# Reading a nanobody interface with a NifU family protein, mutation by mutation

The starting design was a nanobody (VHH) that lay across a helix and the neighbouring strands of a bacterial NifU family protein. All structures and changes in binding described here were computed, not measured.

Target sequence: MTNDPLTITDAADASETTDTESDSEVTFEPIDLDTLNETIEYIRPALQSDGGDMVLLGANEGKVTIQLVGACGGCPMSTMTLTAGIERILRDRVPGVNEVIAV

Starting nanobody: EVQLVESGGGLVQPGGSLTLSCAASGFDIEYLSMAWYRQAPGKKRELVAGIDRKGSTIYMDSVKGRFTISRDNAKNSVYLQMNSLRAEDTAVYYCATSTASDLERLRNERYFVLWGQGTLVTVSS

In silico complex, binder last:
């Protein structure tokens, strides 16, 4: 029985990432800011234990923009790997999040 | 660049008033909780007032009724109105930001990631 919410992946969405048409009006589900902020606070202790942290810069149109600071922000390869992990967590837990961008 | 900048500090007589301002740049405070902390010489930094993104507030006991925190998301700024100032209010005042949504968490410095450089308030006759 796969009733664990964490085992559901984005790949199962027979729903319509419909279209490649550039003329389509795109409507984003609003990001749930309360859940976003609580999830960020859940993540931050792990970053802080490695000498880093994160700053929330913006959250709209399915996109969460962050800045990784301290030890986490010094290496592009570490930044890419860490951002992918944060994105996975946020997409899994926060309604409305489609991608995370680290600047 | 991502920063918080405090202003409005200065020398004031006991019983006087000051308004502190904190301007944020590089990010929008509308998603965040904001707080004022202060640190007097030889003391640890302590919460003065906090405000969540919905406008709910928390204050340390010694400033309740005298200080008011407010936010103006359109100006990307947070303010601390300080009335009936006392010598004990002398400190460097810091603005800080947090993603914590629970007001009680704002009492703990660990929930704050970005801090301003501080503005000095001196209450002296």
């Amino acid at each position: 029985m796969t009733n664990d919410p964490l085992t559901i992946t984005d790949a199962a969405d027979a729903s319509e990432t419909t279209d490649t048409e550039s003329d389509s009006e795109v409507t984003f589900e609003p990001i749930d800011l309360d859940t976003l902020n609580e999830t960020i606070e859940y993540i931050r202790p792990a970053l802080q234990s490695d000498g880093g942290d994160m700053v929330l810069l913006g959250a709209n149109e399915g996109k969460v923009t962050i800045q990784l600071v301290g030890a986490c922000g010094g290496c592009p390869m570490s930044t890419m790997t860490l951002t992918a992990g944060i994105e996975r967590i946020l997409r899994d837990r926060v309604p409305g999040v489609n991608e995370v961008i680290a600047v | 660049e991502v920063q918080l900048v405090e202003s409005g500090g200065g020398l004031v007589q006991p019983g006087g008033s000051l308004t502190l301002s904190c301007a944020a740049s590089g990010f929008d405070i509308e998603y965040l909780s904001m707080a004022w902390y202060r640190q007097a010489p030889g003391k640890k930094r302590e919460l003065v007032a906090g405000i969540d993104r919905k406008g709910s507030t928390i204050y340390m006991d010694s400033v309740k009724g005298r200080f008011t925190i407010s936010r103006d998301n359109a100006k990307n700024s947070v303010y601390l109105q300080m009335n009936s100032l006392r010598a004990e209010d002398t400190a460097v005042y810091y603005c800080a930001t947090s993603t914590a949504s629970d007001l009680e968490r704002l009492r703990n410095e660990r929930y704050f990631v970005l801090w301003g450089q501080g503005t000095l308030v001196t209450v002296s006759s």

Residues are numbered sequentially along each chain, not by an antibody scheme. On the helical side, the binder's CDR2 residues R53 and K54 formed salt bridges with target D34, while in CDR3, R105 paired with target E38 and T99 hydrogen-bonded to target E41. Along the strands, binder V2 and F27 rested against target L57, binder L32 against target L56, and binder V113 against target D53 and V55.

Each step mutated the current lead, meaning the best nanobody so far, beginning with this one.

## 1. F112M

F112M in CDR3 made predicted affinity much lower. The phenylalanine had only grazed target R44, yet the methionine variant could not be placed reliably on the target. So slight a contact does not explain the loss.

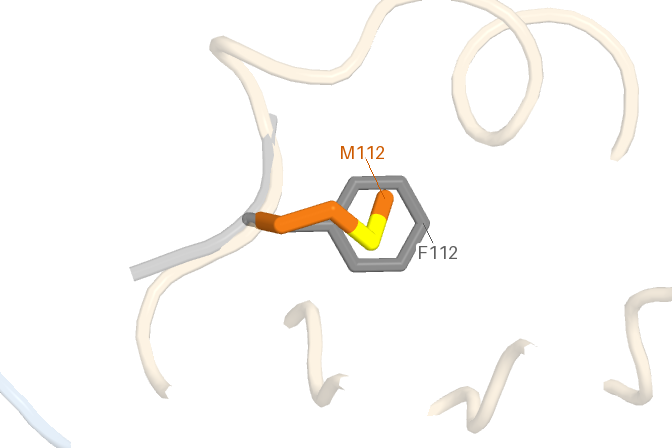
F112M laid onto the lead's pose, with the old side chain gray and the new one orange; target residues, blue in other close-ups, are too distant to appear. Throughout, dashed lines are the polar contacts of just the one model drawn; the text follows the consensus of the predictions, so the two can differ.

## 2. F112S

With F112S, predicted affinity was about the same. Serine brushed target R44 as phenylalanine had, and binder V113 gained contact with that arginine. The aromatic ring therefore seemed dispensable, but the starting design remained the lead.

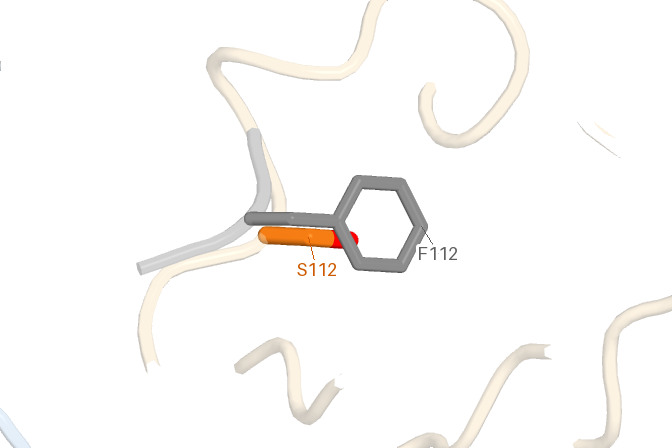
F112S, with no target residue near enough to draw.

## 3. R53I

Predicted affinity was far lower after R53I in CDR2. Arginine had lain against target L33 and formed a salt bridge with D34. Isoleucine offers hydrophobic surface but no charge, which may be why no dependable binding mode emerged.

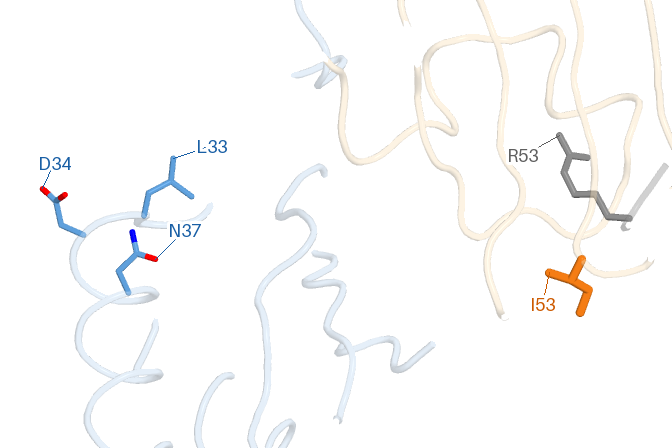
R53I beside target L33, D34 and N37.

## 4. R53N

R53N also lowered predicted affinity sharply and left the nanobody's position uncertain. Asparagine can form hydrogen bonds, but it is short and neutral, so it probably could not replace arginine against target L33 and D34.

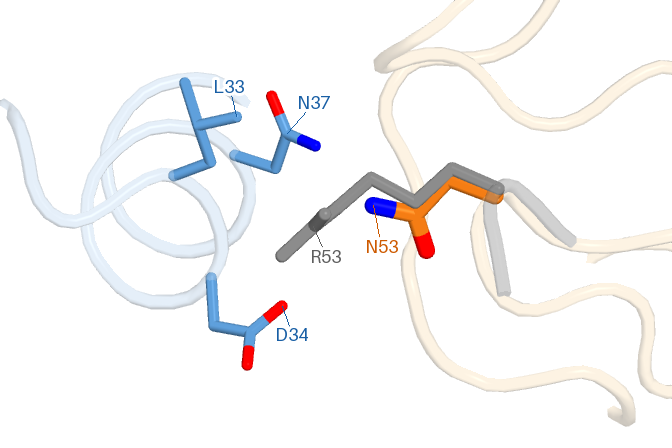
R53N overlaid on the lead's pose, with target L33, D34 and N37.

## 5. F27S + R53K

Together, F27S + R53K gave much lower predicted affinity and no trustworthy complex. Serine removed the CDR1 ring that had touched target L57, while lysine kept the positive charge but lost arginine's broad guanidinium group. Either mutation, or both, could have been responsible.

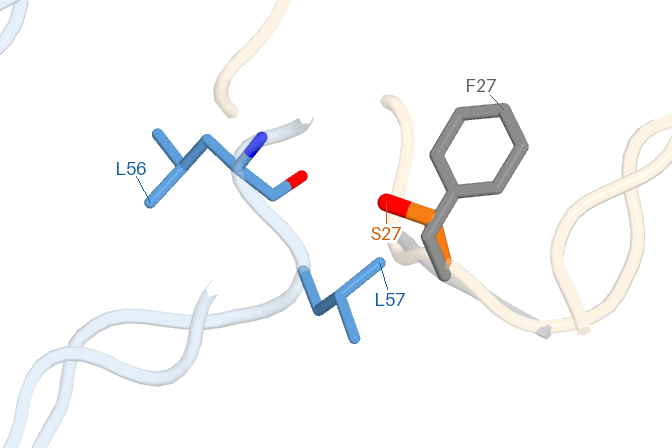
F27S overlaid on the lead's pose, with target L56 and L57.

## 6. S98D

S98D in CDR3 sent predicted affinity far lower. Serine had made only glancing contact with target E41, and the variant had no reliable placement. Repulsion between the new aspartate and that glutamate is a plausible cause.

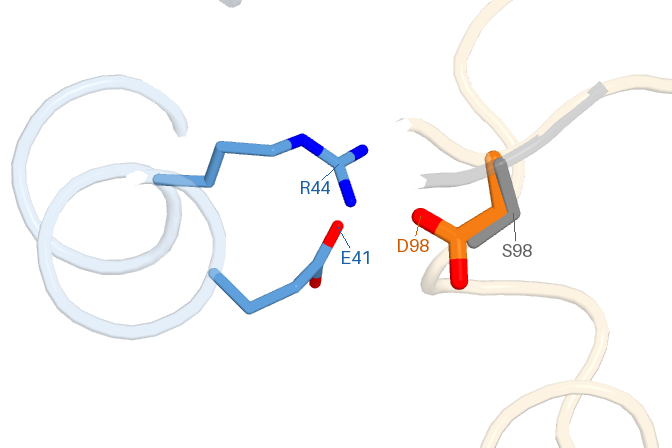
S98D superimposed on the lead's pose, near target E41 and R44.

## 7. F27W

Predicted affinity was much lower with F27W. Phenylalanine had rested on target L57, whereas the tryptophan variant could not be positioned with confidence. The larger ring system may not have fitted there: keeping a residue aromatic does not preserve its shape.

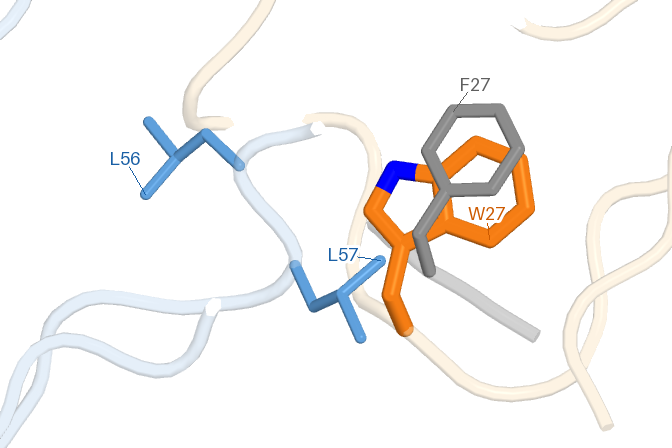
F27W next to target L56 and L57.

## 8. S101I

S101I in CDR3 produced higher predicted affinity. Serine had scarcely reached target E38, but isoleucine lay against D34, N37 and E38 on the helix. Even polar residues have carbon-rich stems, and covering them probably supplied the gain. This variant became the current lead.

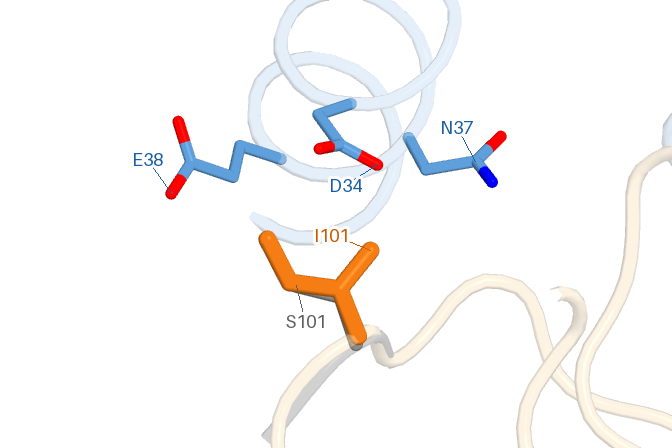
S101I with target D34, N37 and E38.

## 9. T99H

Predicted affinity moved higher with T99H, which was carried forward. Like threonine, histidine sat against target N37, I40 and E41 and hydrogen-bonded to E41. It also exchanged packing on target L56 for a hydrogen bond to that residue's backbone, a polar link between helix and strand that may explain the benefit. Elsewhere, binder V113 picked up target R44, and binder I101 lost target N37.

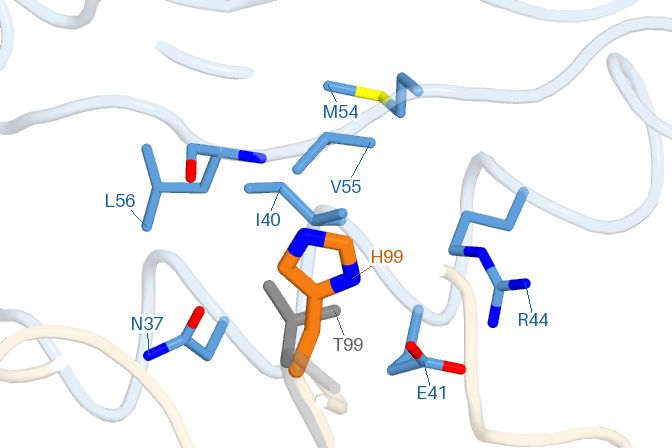
T99H among target residues including N37, I40, E41 and L56.

## 10. D28Y + R110H

D28Y + R110H left predicted affinity essentially unchanged, and neither mutation was kept. In CDR1, position 28 retained its backbone-to-backbone hydrogen bond with target L57, a bond that needs no particular side chain. In CDR3, arginine had skimmed target R44 and Q48, while histidine made a backbone hydrogen bond to R44.

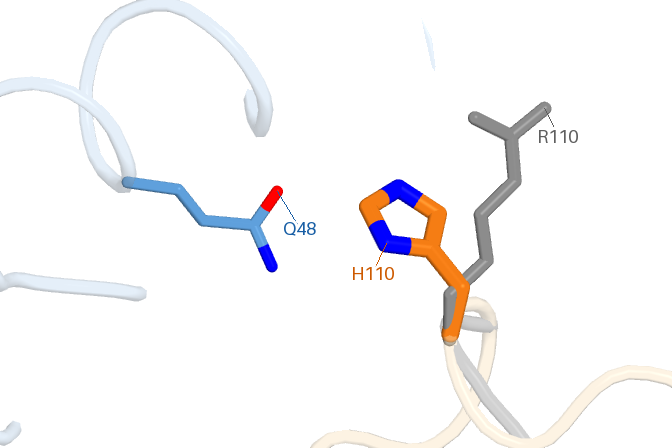
R110H near target Q48.

## 11. R53M

R53M resulted in far lower predicted affinity, with no well-defined binding mode. Methionine is long and flexible enough to imitate arginine's stem against target L33, so the missing salt bridge to D34 was the likelier problem.

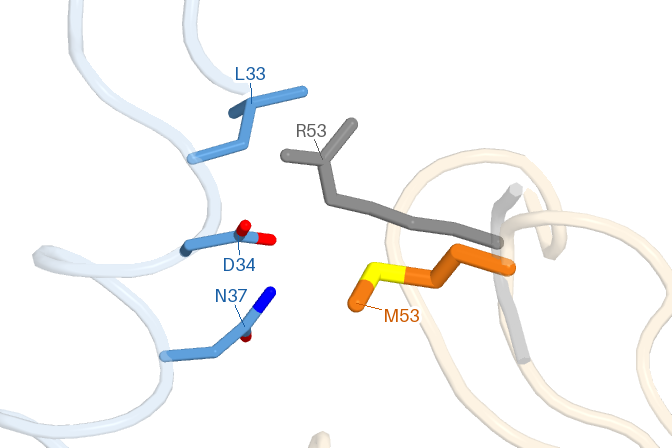
R53M alongside target L33, D34 and N37.

## 12. Y111E

After Y111E in CDR3, predicted affinity was much lower. In the current lead, tyrosine touched target E41 and R44 only lightly, yet its replacement left the complex uncertain. As with S98D, an added negative charge near target E41 may have been unfavorable.

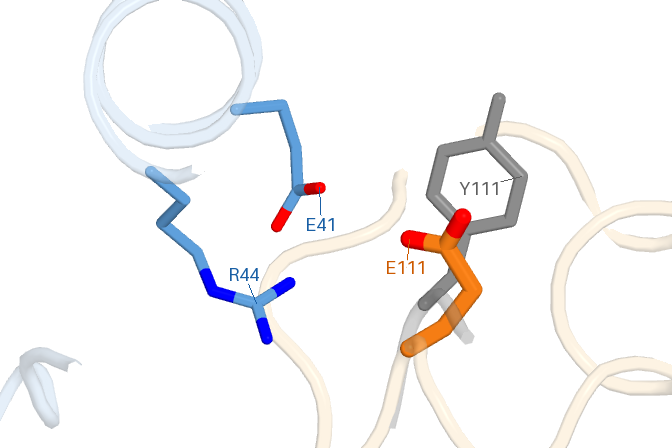
Y111E with target E41 and R44.

## 13. R53V

R53V lowered predicted affinity steeply, and no convincing placement was found. Small, branched valine has neither the reach nor the charge with which arginine engaged target L33 and D34.

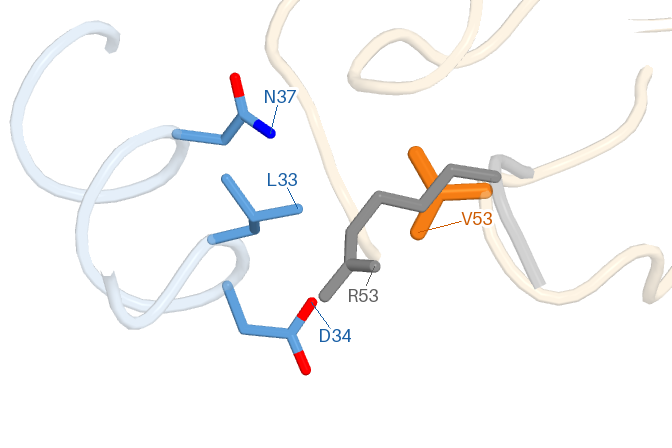
R53V laid onto the lead's pose, beside target L33, D34 and N37.

## 14. V113K

Predicted affinity was far lower for V113K in CDR3. Valine had nestled against target R44, D53 and V55, but the lysine variant had no dependable pose. Although target D53 offered an opposite charge, a long cationic chain may have packed poorly or been repelled by R44.

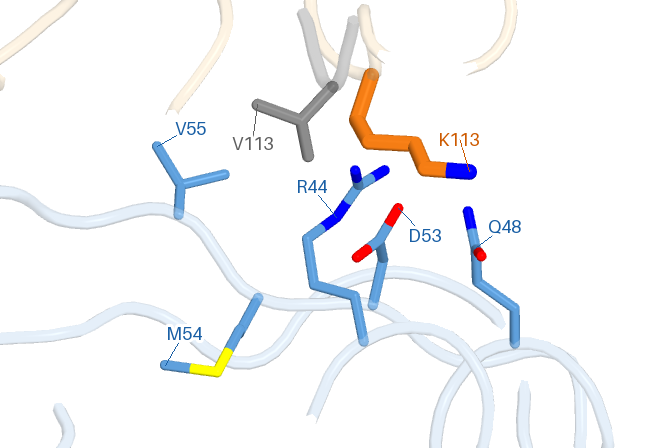
V113K superimposed on the lead's pose, with target residues including R44, D53 and V55.

## 15. R53W

R53W gave much lower predicted affinity and an uncertain binding mode. Tryptophan has ample surface to offer target L33 but cannot form a salt bridge with D34, suggesting that bulk was no substitute for charge.

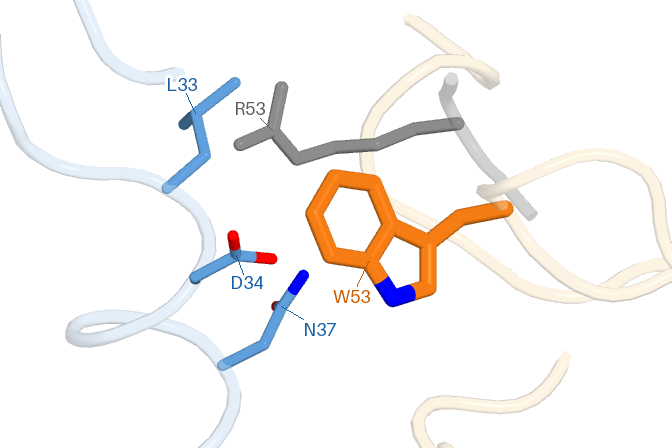
R53W near target L33, D34 and N37.

## 16. E30Y

With E30Y in CDR1, predicted affinity was higher. Glutamate had made no consistent contact, whereas tyrosine leaned on target L33. Covering that leucine probably helped, as might removing an acid near an acidic helix. Binder Y31 also gained target L56, while binder V113 lost target R44. The mutation joined the current lead.

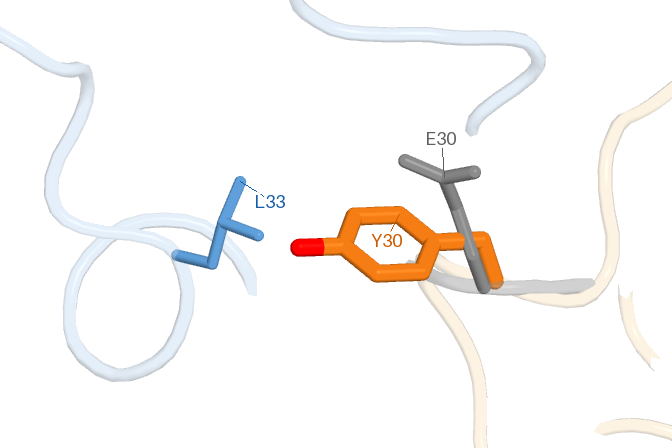
E30Y beside target L33.

## 17. R53H

Predicted affinity came out far lower for R53H. Histidine only grazed target D34, and both the salt bridge and the packing against target L33 were gone. Its short, mostly neutral side chain apparently could do neither of arginine's jobs.

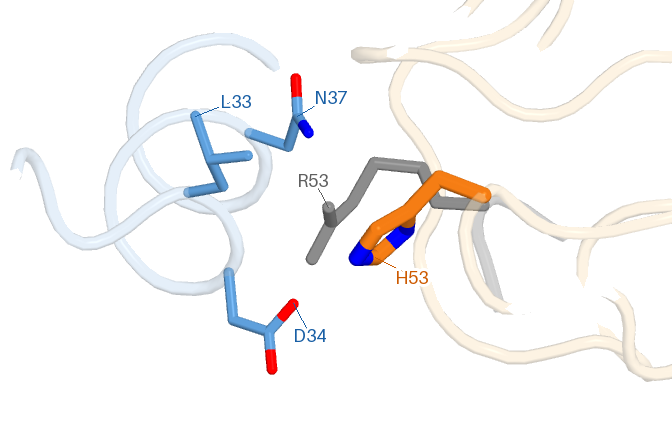
R53H with target L33, D34 and N37.

## 18. L32Y + H99N

L32Y + H99N yielded higher predicted affinity, and both mutations were kept. In CDR1, tyrosine preserved leucine's contact with target L56 and added a hydrogen bond to its backbone. In CDR3, asparagine gave up histidine's hydrogen bonds to target L56 and E41 and formed one to N37, still lying against N37, I40 and E41.

The bond to the strand thus passed from one loop to another, though neither mutation can be credited alone. Elsewhere, binder V113 regained target R44 and ceded target V55 to binder L114, while binder V2 and F27 lost their packing on target Q67 and L57, respectively.

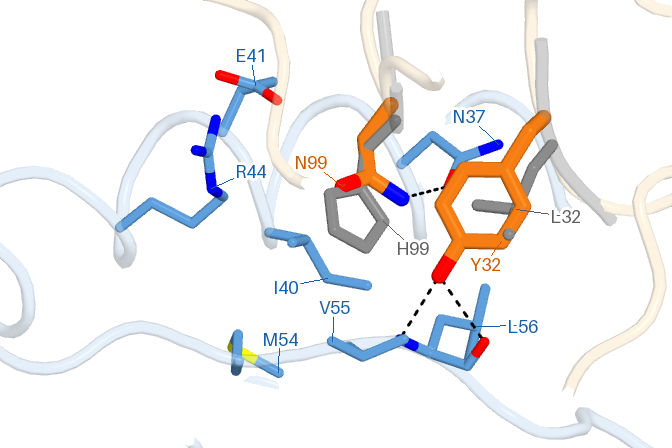
L32Y + H99N among target residues including N37, I40, E41 and L56.

## 19. G26I

G26I in CDR1 made no appreciable difference to predicted affinity and was not retained. Like glycine, isoleucine hardly reached target L57, so the extra hydrophobic bulk seemed to find nothing to cover.

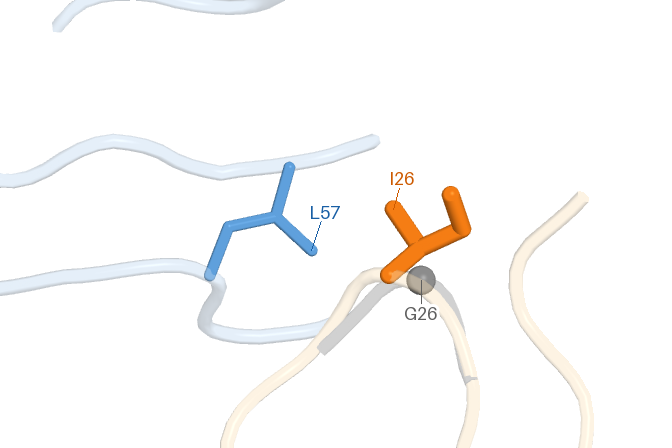
G26I near target L57.

## The final design and what the target wants

The best design came from step 18 and differed from the start by E30Y + L32Y + T99N + S101I. Its predicted affinity was much higher than the starting nanobody's, and its interface was modelled with confidence.

Final nanobody: EVQLVESGGGLVQPGGSLTLSCAASGFDIYYYSMAWYRQAPGKKRELVAGIDRKGSTIYMDSVKGRFTISRDNAKNSVYLQMNSLRAEDTAVYYCATSNAIDLERLRNERYFVLWGQGTLVTVSS

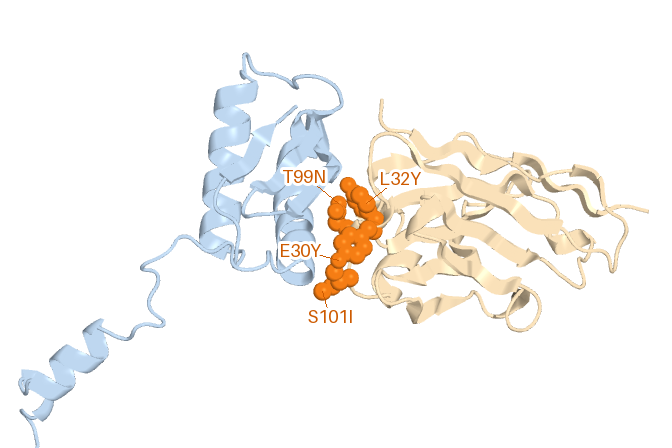
The whole final complex, with the target pale blue, the binder pale orange and side chains that differ from the start as orange spheres.

Along the target helix, the predictions favored positive charge combined with close packing. Binder R53 and R105 paired with target D34 and E38, an aromatic residue at binder position 30 covered target L33, and isoleucine at binder position 101 lay against both acids. Between helix and strand, they favored a side chain at binder position 99 that could both pack and hydrogen-bond, best as asparagine together with Y32 bonding to the backbone of target L56. Binder Y31, V113 and L114 supplied aromatic and aliphatic cover for the strands.

The predictions argued against replacing binder R53, adding acids near target E41 at binder positions 98 or 111, putting lysine at 113, or enlarging F27 to tryptophan. Methionine at 112 was also disfavored, for no evident reason. Overall, they favored keeping the arginine that faces target D34 and adding packing and hydrogen bonds where a side chain can actually reach the target.